Interviewer: How does a nanobody grip a helical surface where small greasy patches lie among acidic and basic side chains? Covering those patches risks stripping water from charges that then need new partners. The target is a lysozyme inhibitor LprI family protein from Sphingomonadaceae.

Target sequence: MAAFGLAGSALADSTSSRASPCWSKGGTFHIVECFSKVGAQSDVELNSLYRKITRVLGPEDLRQLQNSERLWVAYRDATCKAEKSLWNGGTGGNPAYLACVDDETQHRLDYLQTTYRLRLQKLEL

Starting nanobody: QVQLQESGGGLVMTGGSLRLSCAVSGRTFSVNAAAWFRQAPGKEREFVSGMNLDIGVTYSADSVKDRFTISRDKTKNTVYLQMNSLKPEDTAVYYCAASKYSSPPLLARDNLDVYWGQGTQVTVSS

Designer: All structures and binding outcomes here are computed, not measured. Numbering runs sequentially along each chain rather than following an antibody scheme.

Interviewer: The first trial changes the binder's valine 57 to glutamine in CDR2 and tyrosine 101 to phenylalanine in CDR3. The valine rests against target Val32 and Leu98, the tyrosine against target Val73 and Ala74. Is this variant predicted to bind more strongly?

Designer: No, it appears comparable, so the starting design remains the current lead. Gln57 meets target Ser36 instead, while Phe101 keeps the ring's contacts and adds target Asp77. Target Tyr97 trades its hydrogen bond with binder Asn52 for a backbone one with binder Ser103. The hydroxyl of binder Tyr101 seems dispensable in this pairing.

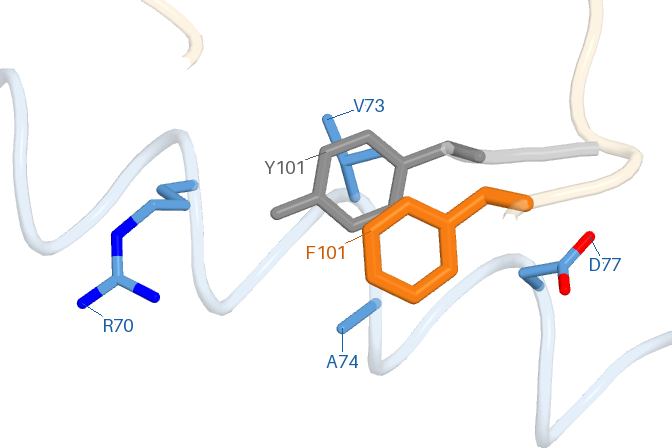
Tyrosine 101 to phenylalanine, with the old side chain gray, the new one orange, and target Arg70, Val73, Ala74 and Asp77 blue. The close-ups each come from a single predicted structure, whose polar contacts are dashed; some don't hold up in repeat predictions, and the text doesn't count them.

Interviewer: Binder Tyr59, in CDR2, lies against target Ser36. Is tyrosine 59 to glycine beneficial, detrimental or neutral?

Designer: Detrimental, by prediction, with no reliable binding arrangement. Glycine removes the ring and loosens the backbone, and either could matter.

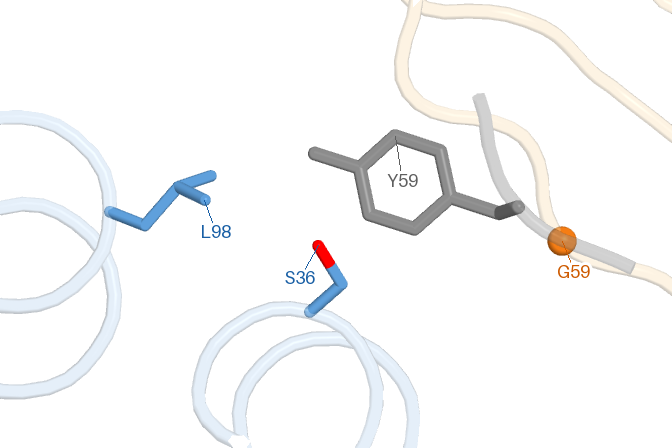
Tyrosine 59 to glycine, with target Ser36 and Leu98.

Interviewer: Ile55, also in CDR2, touches target Lys84, Asn94 and Tyr97. Which way does binding move with isoleucine 55 to threonine?

Designer: Downward, in the model, and the binder's placement becomes uncertain. Smaller, more polar threonine probably covers that patch less well.

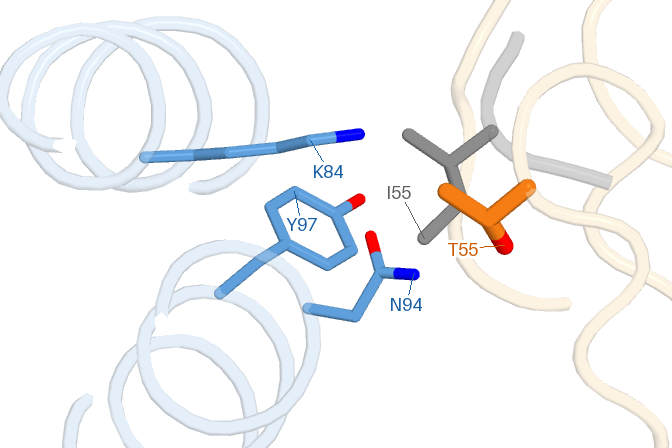
Isoleucine 55 to threonine, with target Lys84, Asn94 and Tyr97.

Interviewer: Back at the ring touching target Ser36, is tyrosine 59 to glutamate likely to make the binder stickier?

Designer: No, it is predicted to be less sticky, with no dependable pose. Since glycine also loses, the missing ring is a likelier shared cause than the added charge.

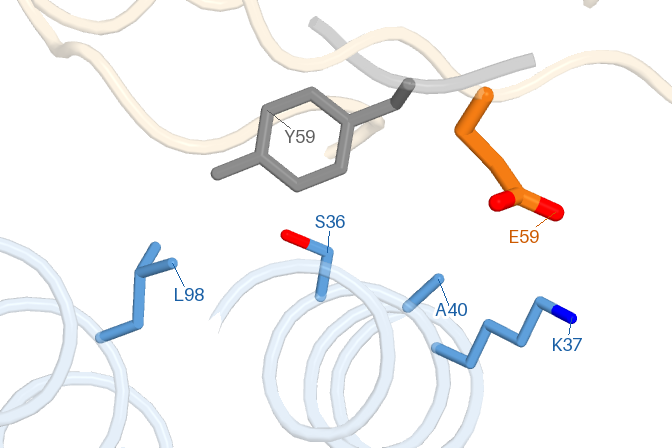
Tyrosine 59 to glutamate, with target Ser36, Lys37, Ala40 and Leu98.

Interviewer: In CDR3, Ser102 makes a backbone hydrogen bond to target Asp77. What's the verdict on serine 102 to lysine?

Designer: Unfavourable, with weaker predicted binding and no trustworthy contacts to read. Lysine could in principle pair with the aspartate, but this position may need something small.

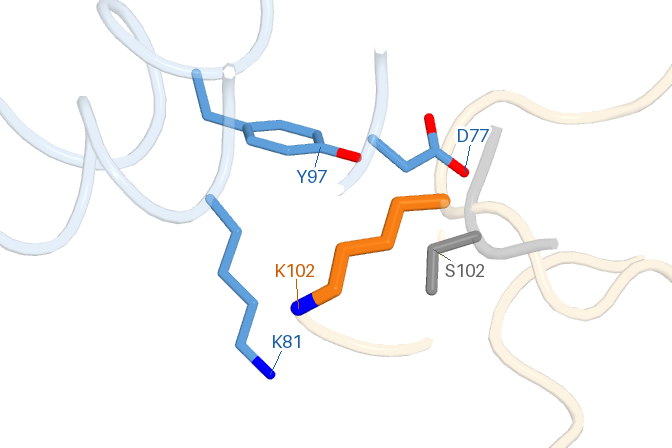
Serine 102 to lysine, with target Asp77, Lys81 and Tyr97.

Interviewer: In the same loop, Leu107 contacts target Asp43 and Val73, and Leu112 leans on target Arg70. How would leucine 107 to phenylalanine with leucine 112 to arginine change the interaction?

Designer: They would be expected to weaken it, and no clear pose emerges. The ring may crowd the helices, or the arginine may repel target Arg70. This trial cannot separate the two.

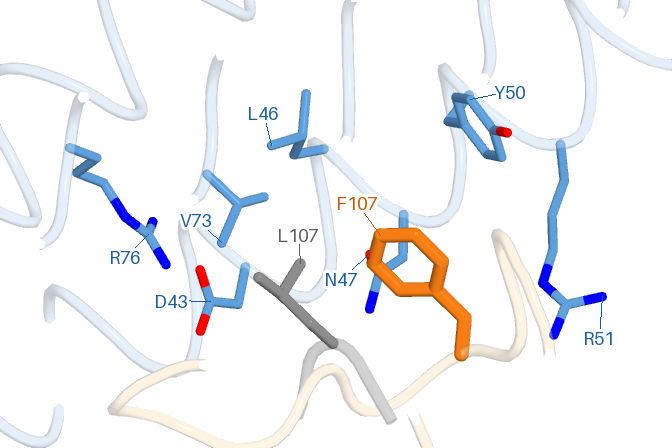
Leucine 107 to phenylalanine, overlaid on the earlier design's pose, with target Asp43, Asn47, Tyr50 and Val73.

Interviewer: Serine 102 to valine with leucine 112 to alanine alters the binder's contacts with target Asp77 and Arg70, respectively. Is stronger binding predicted?

Designer: No, it appears weaker, without a convincing pose. Branched valine may fit poorly, or alanine may leave too little hydrophobic surface.

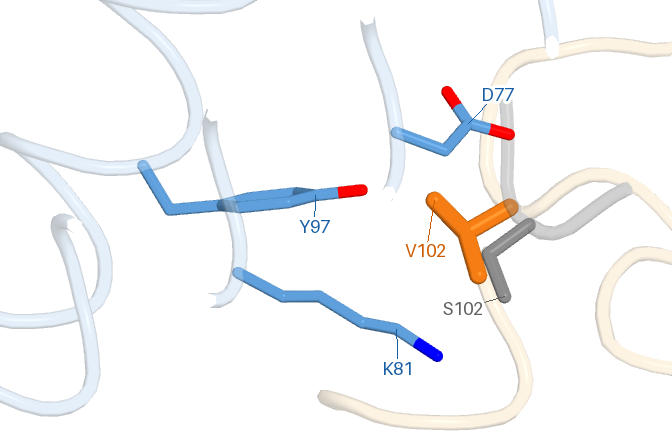
Serine 102 to valine, with target Asp77, Lys81 and Tyr97.

Interviewer: CDR3's Leu106 sits against target Ala40 and Asp43, with a backbone hydrogen bond to target Asn47. Which label suits leucine 106 to glycine?

Designer: Neutral, as modelled, so the starting design is still the current lead. Gly106 only grazes target Asp43, and binder Leu107 loses its contact there. The contacts don't explain why this costs so little.

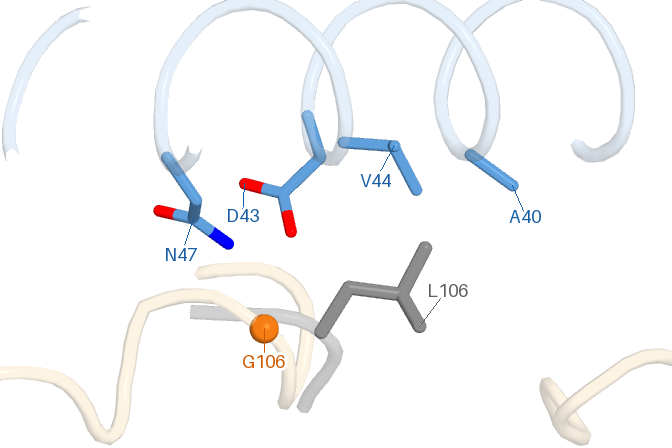
Leucine 106 to glycine, with target Ala40, Asp43, Val44 and Asn47.

Interviewer: Asn111 in CDR3 has no consistent contact with the target. Which direction does binding move with asparagine 111 to glycine?

Designer: Upward, by prediction, making this the current lead. Gly111 forms a backbone hydrogen bond to target Arg70. Binder Ser103 gains one to target Tyr97 and touches target Val101, while binder Leu106 loses its bond to target Asn47 and binder Leu107 leaves target Asp43. Glycine permits unusual backbone angles, which may let the loop settle differently.

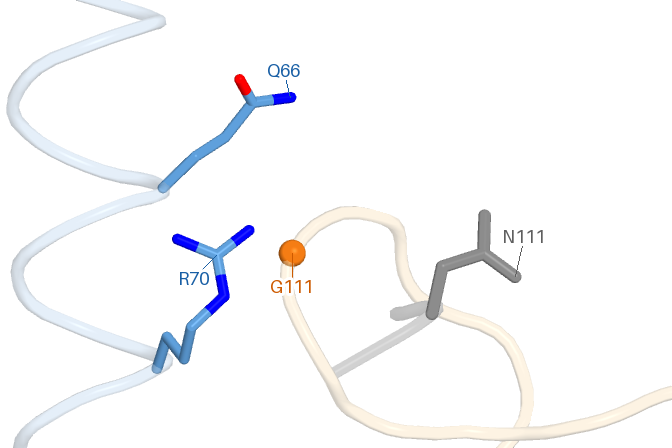
Asparagine 111 to glycine, with the old binder overlaid on the new pose beside target Gln66 and Arg70.

Interviewer: Besides those new contacts, binder Ser103 hydrogen-bonds to target Arg76. Its neighbour Pro104 brushes target Asp43, Arg76 and Val101. Is serine 103 to leucine with proline 104 to arginine likely to be stickier?

Designer: No, it is predicted to be far less sticky, and the binder cannot be placed reliably. Losing serine's hydroxyl, losing proline's rigidity or adding bulk could each contribute.

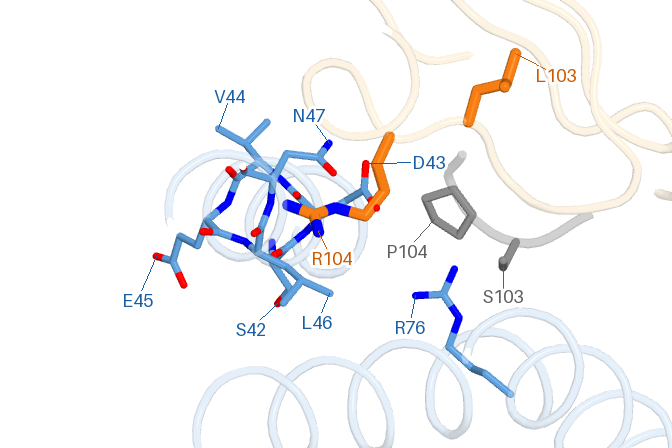
Serine 103 to leucine and proline 104 to arginine, overlaid on the earlier design's pose, with target Asp43, Asn47 and Arg76.

Interviewer: Gly56 in CDR2 makes no lasting target contact, and Pro105 in CDR3 just reaches target Asp43. What's the verdict on glycine 56 to aspartate with proline 105 to leucine?

Designer: Favourable: predicted binding improves greatly, and both mutations join Gly111 in the current lead. Leu105 nestles against target Ala40 and Asp43 and makes a backbone hydrogen bond to target Asn47. Binder Ser103 now hydrogen-bonds to target Asp43 instead of Arg76 and Tyr97. Binder Leu106 gains target Val73, and binder Tyr101 loses target Ala74. Leucine's greater reach and freer backbone plausibly help, and Asp56 has no stable contact, but neither mutation is tested alone.

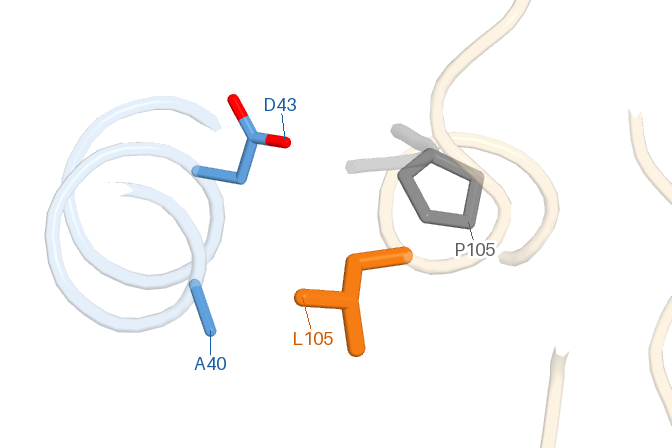
Proline 105 to leucine, with target Ala40 and Asp43.

Interviewer: Binder Tyr101 still touches target Val73, while binder Ser102 now hydrogen-bonds to target Lys81 as well as Asp77. How would tyrosine 101 to serine with serine 102 to proline change the interaction?

Designer: They would weaken it greatly, according to the model. Ser101 hydrogen-bonds to target Asp77, while Pro102 merely rests against it. Binder Ile55 loses target Tyr97, and binder Ser103 returns from target Asp43 to Arg76. Proline has neither a backbone NH nor a hydroxyl, which likely explains its missing bonds, though the lost aromatic ring may matter too.

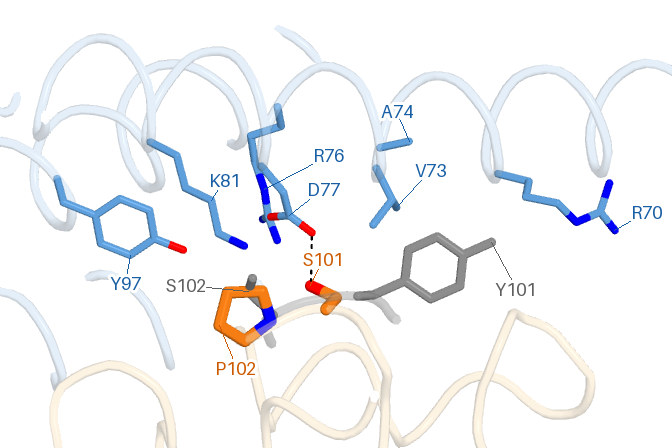
Tyrosine 101 to serine and serine 102 to proline, with target Val73, Asp77 and Lys81.

Interviewer: Asn52 in CDR2 skims target Tyr97, and binder Ser102 holds target Asp77 and Lys81. Is asparagine 52 to leucine with serine 102 to arginine predicted to bind more strongly?

Designer: No, it appears far weaker, with no credible pose. Every replacement tried for binder Ser102 accompanies a loss, suggesting a snug polar site, although only lysine is tested alone.

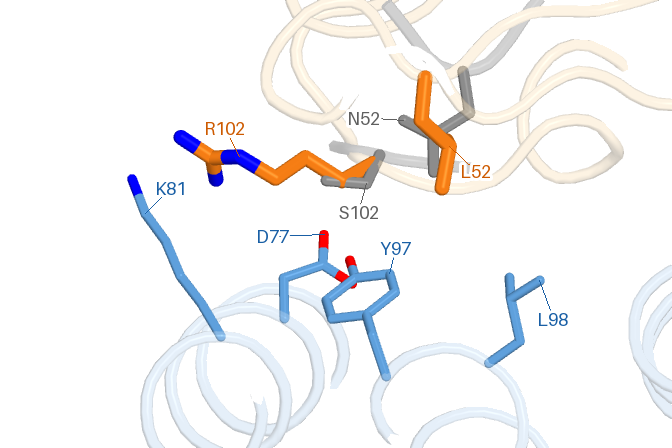
Asparagine 52 to leucine and serine 102 to arginine, with target Asp77, Lys81, Tyr97 and Leu98.

Interviewer: Phe29 in CDR1 has no regular target contact. Is phenylalanine 29 to serine beneficial, detrimental or neutral?

Designer: Neutral in the prediction, and it isn't kept. Serine doesn't engage the target either, presumably because the position lies outside the interface.

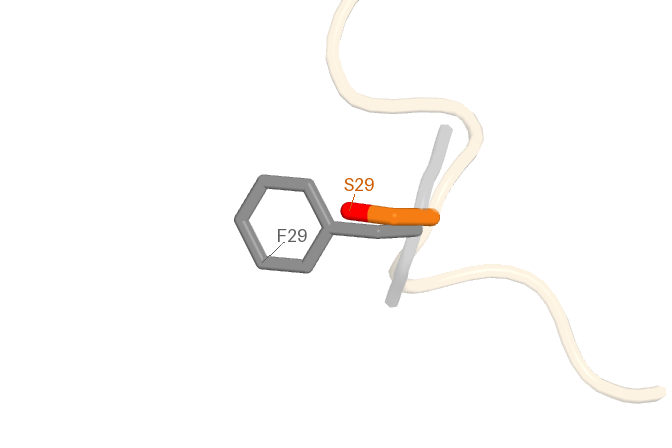
Phenylalanine 29 to serine, with no target residue close enough to draw.

Interviewer: Binder Ile55 now lies against target Asn94, Tyr97 and Leu98, while binder Val57 grazes target Val32 and Ser36. Where does binding move with isoleucine 55 to tyrosine and valine 57 to isoleucine?

Designer: Downward, as computed. Tyr55 contacts target Lys84 and Tyr97, and Ile57 contacts target Tyr97 and Leu98. Together with the threonine trial, this suggests isoleucine's shape suits position 55, though Ile57 may share the blame.

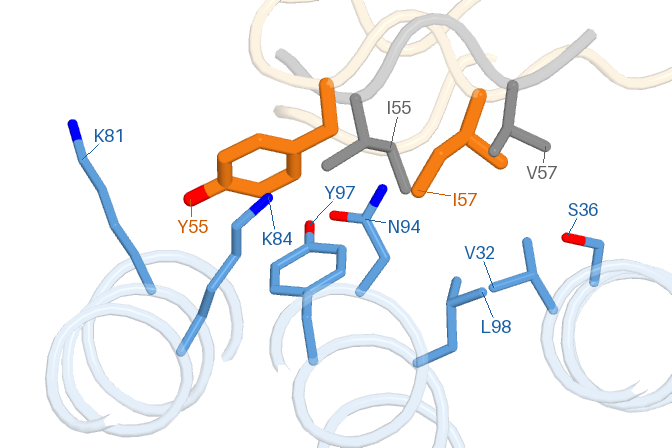
Isoleucine 55 to tyrosine and valine 57 to isoleucine, with target Lys84, Asn94, Tyr97 and Leu98.

Interviewer: Which design comes out best overall?

Designer: The one combining glycine 56 to aspartate, proline 105 to leucine and asparagine 111 to glycine. Its predicted binding is far better than the starting design's, with moderate confidence in the modelled interface.

Final sequence: QVQLQESGGGLVMTGGSLRLSCAVSGRTFSVNAAAWFRQAPGKEREFVSGMNLDIDVTYSADSVKDRFTISRDKTKNTVYLQMNSLKPEDTAVYYCAASKYSSPLLLARDGLDVYWGQGTQVTVSS

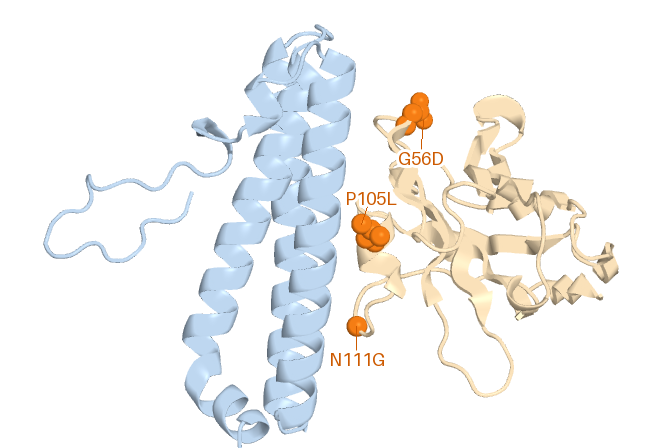
The final complex, with the target pale blue, the binder pale orange and the side chains that differ from the start as orange spheres.

Interviewer: What does this target want from a binder?

Designer: The predictions favour hydrophobic contacts around small polar residues. In CDR2, that means isoleucine at 55 against target Tyr97 and Leu98, and a ring at 59 against target Ser36 and Ala40. In CDR3, it means an aromatic at 101 against target Val73, serines at 102 and 103 bonding to target Asp77, Lys81 and Asp43, and glycine at 111 beside target Arg70. Leucine at 105, favoured alongside binder Asp56, covers target Ala40 and Asp43.

Binder Leu112 also rests on target Arg70, and binder Arg109 forms a salt bridge with target Glu69, though no trial isolates either. The predictions argue against stripping the ring from binder position 59, resizing 55, or putting long basic side chains at 102, even with a target acid nearby.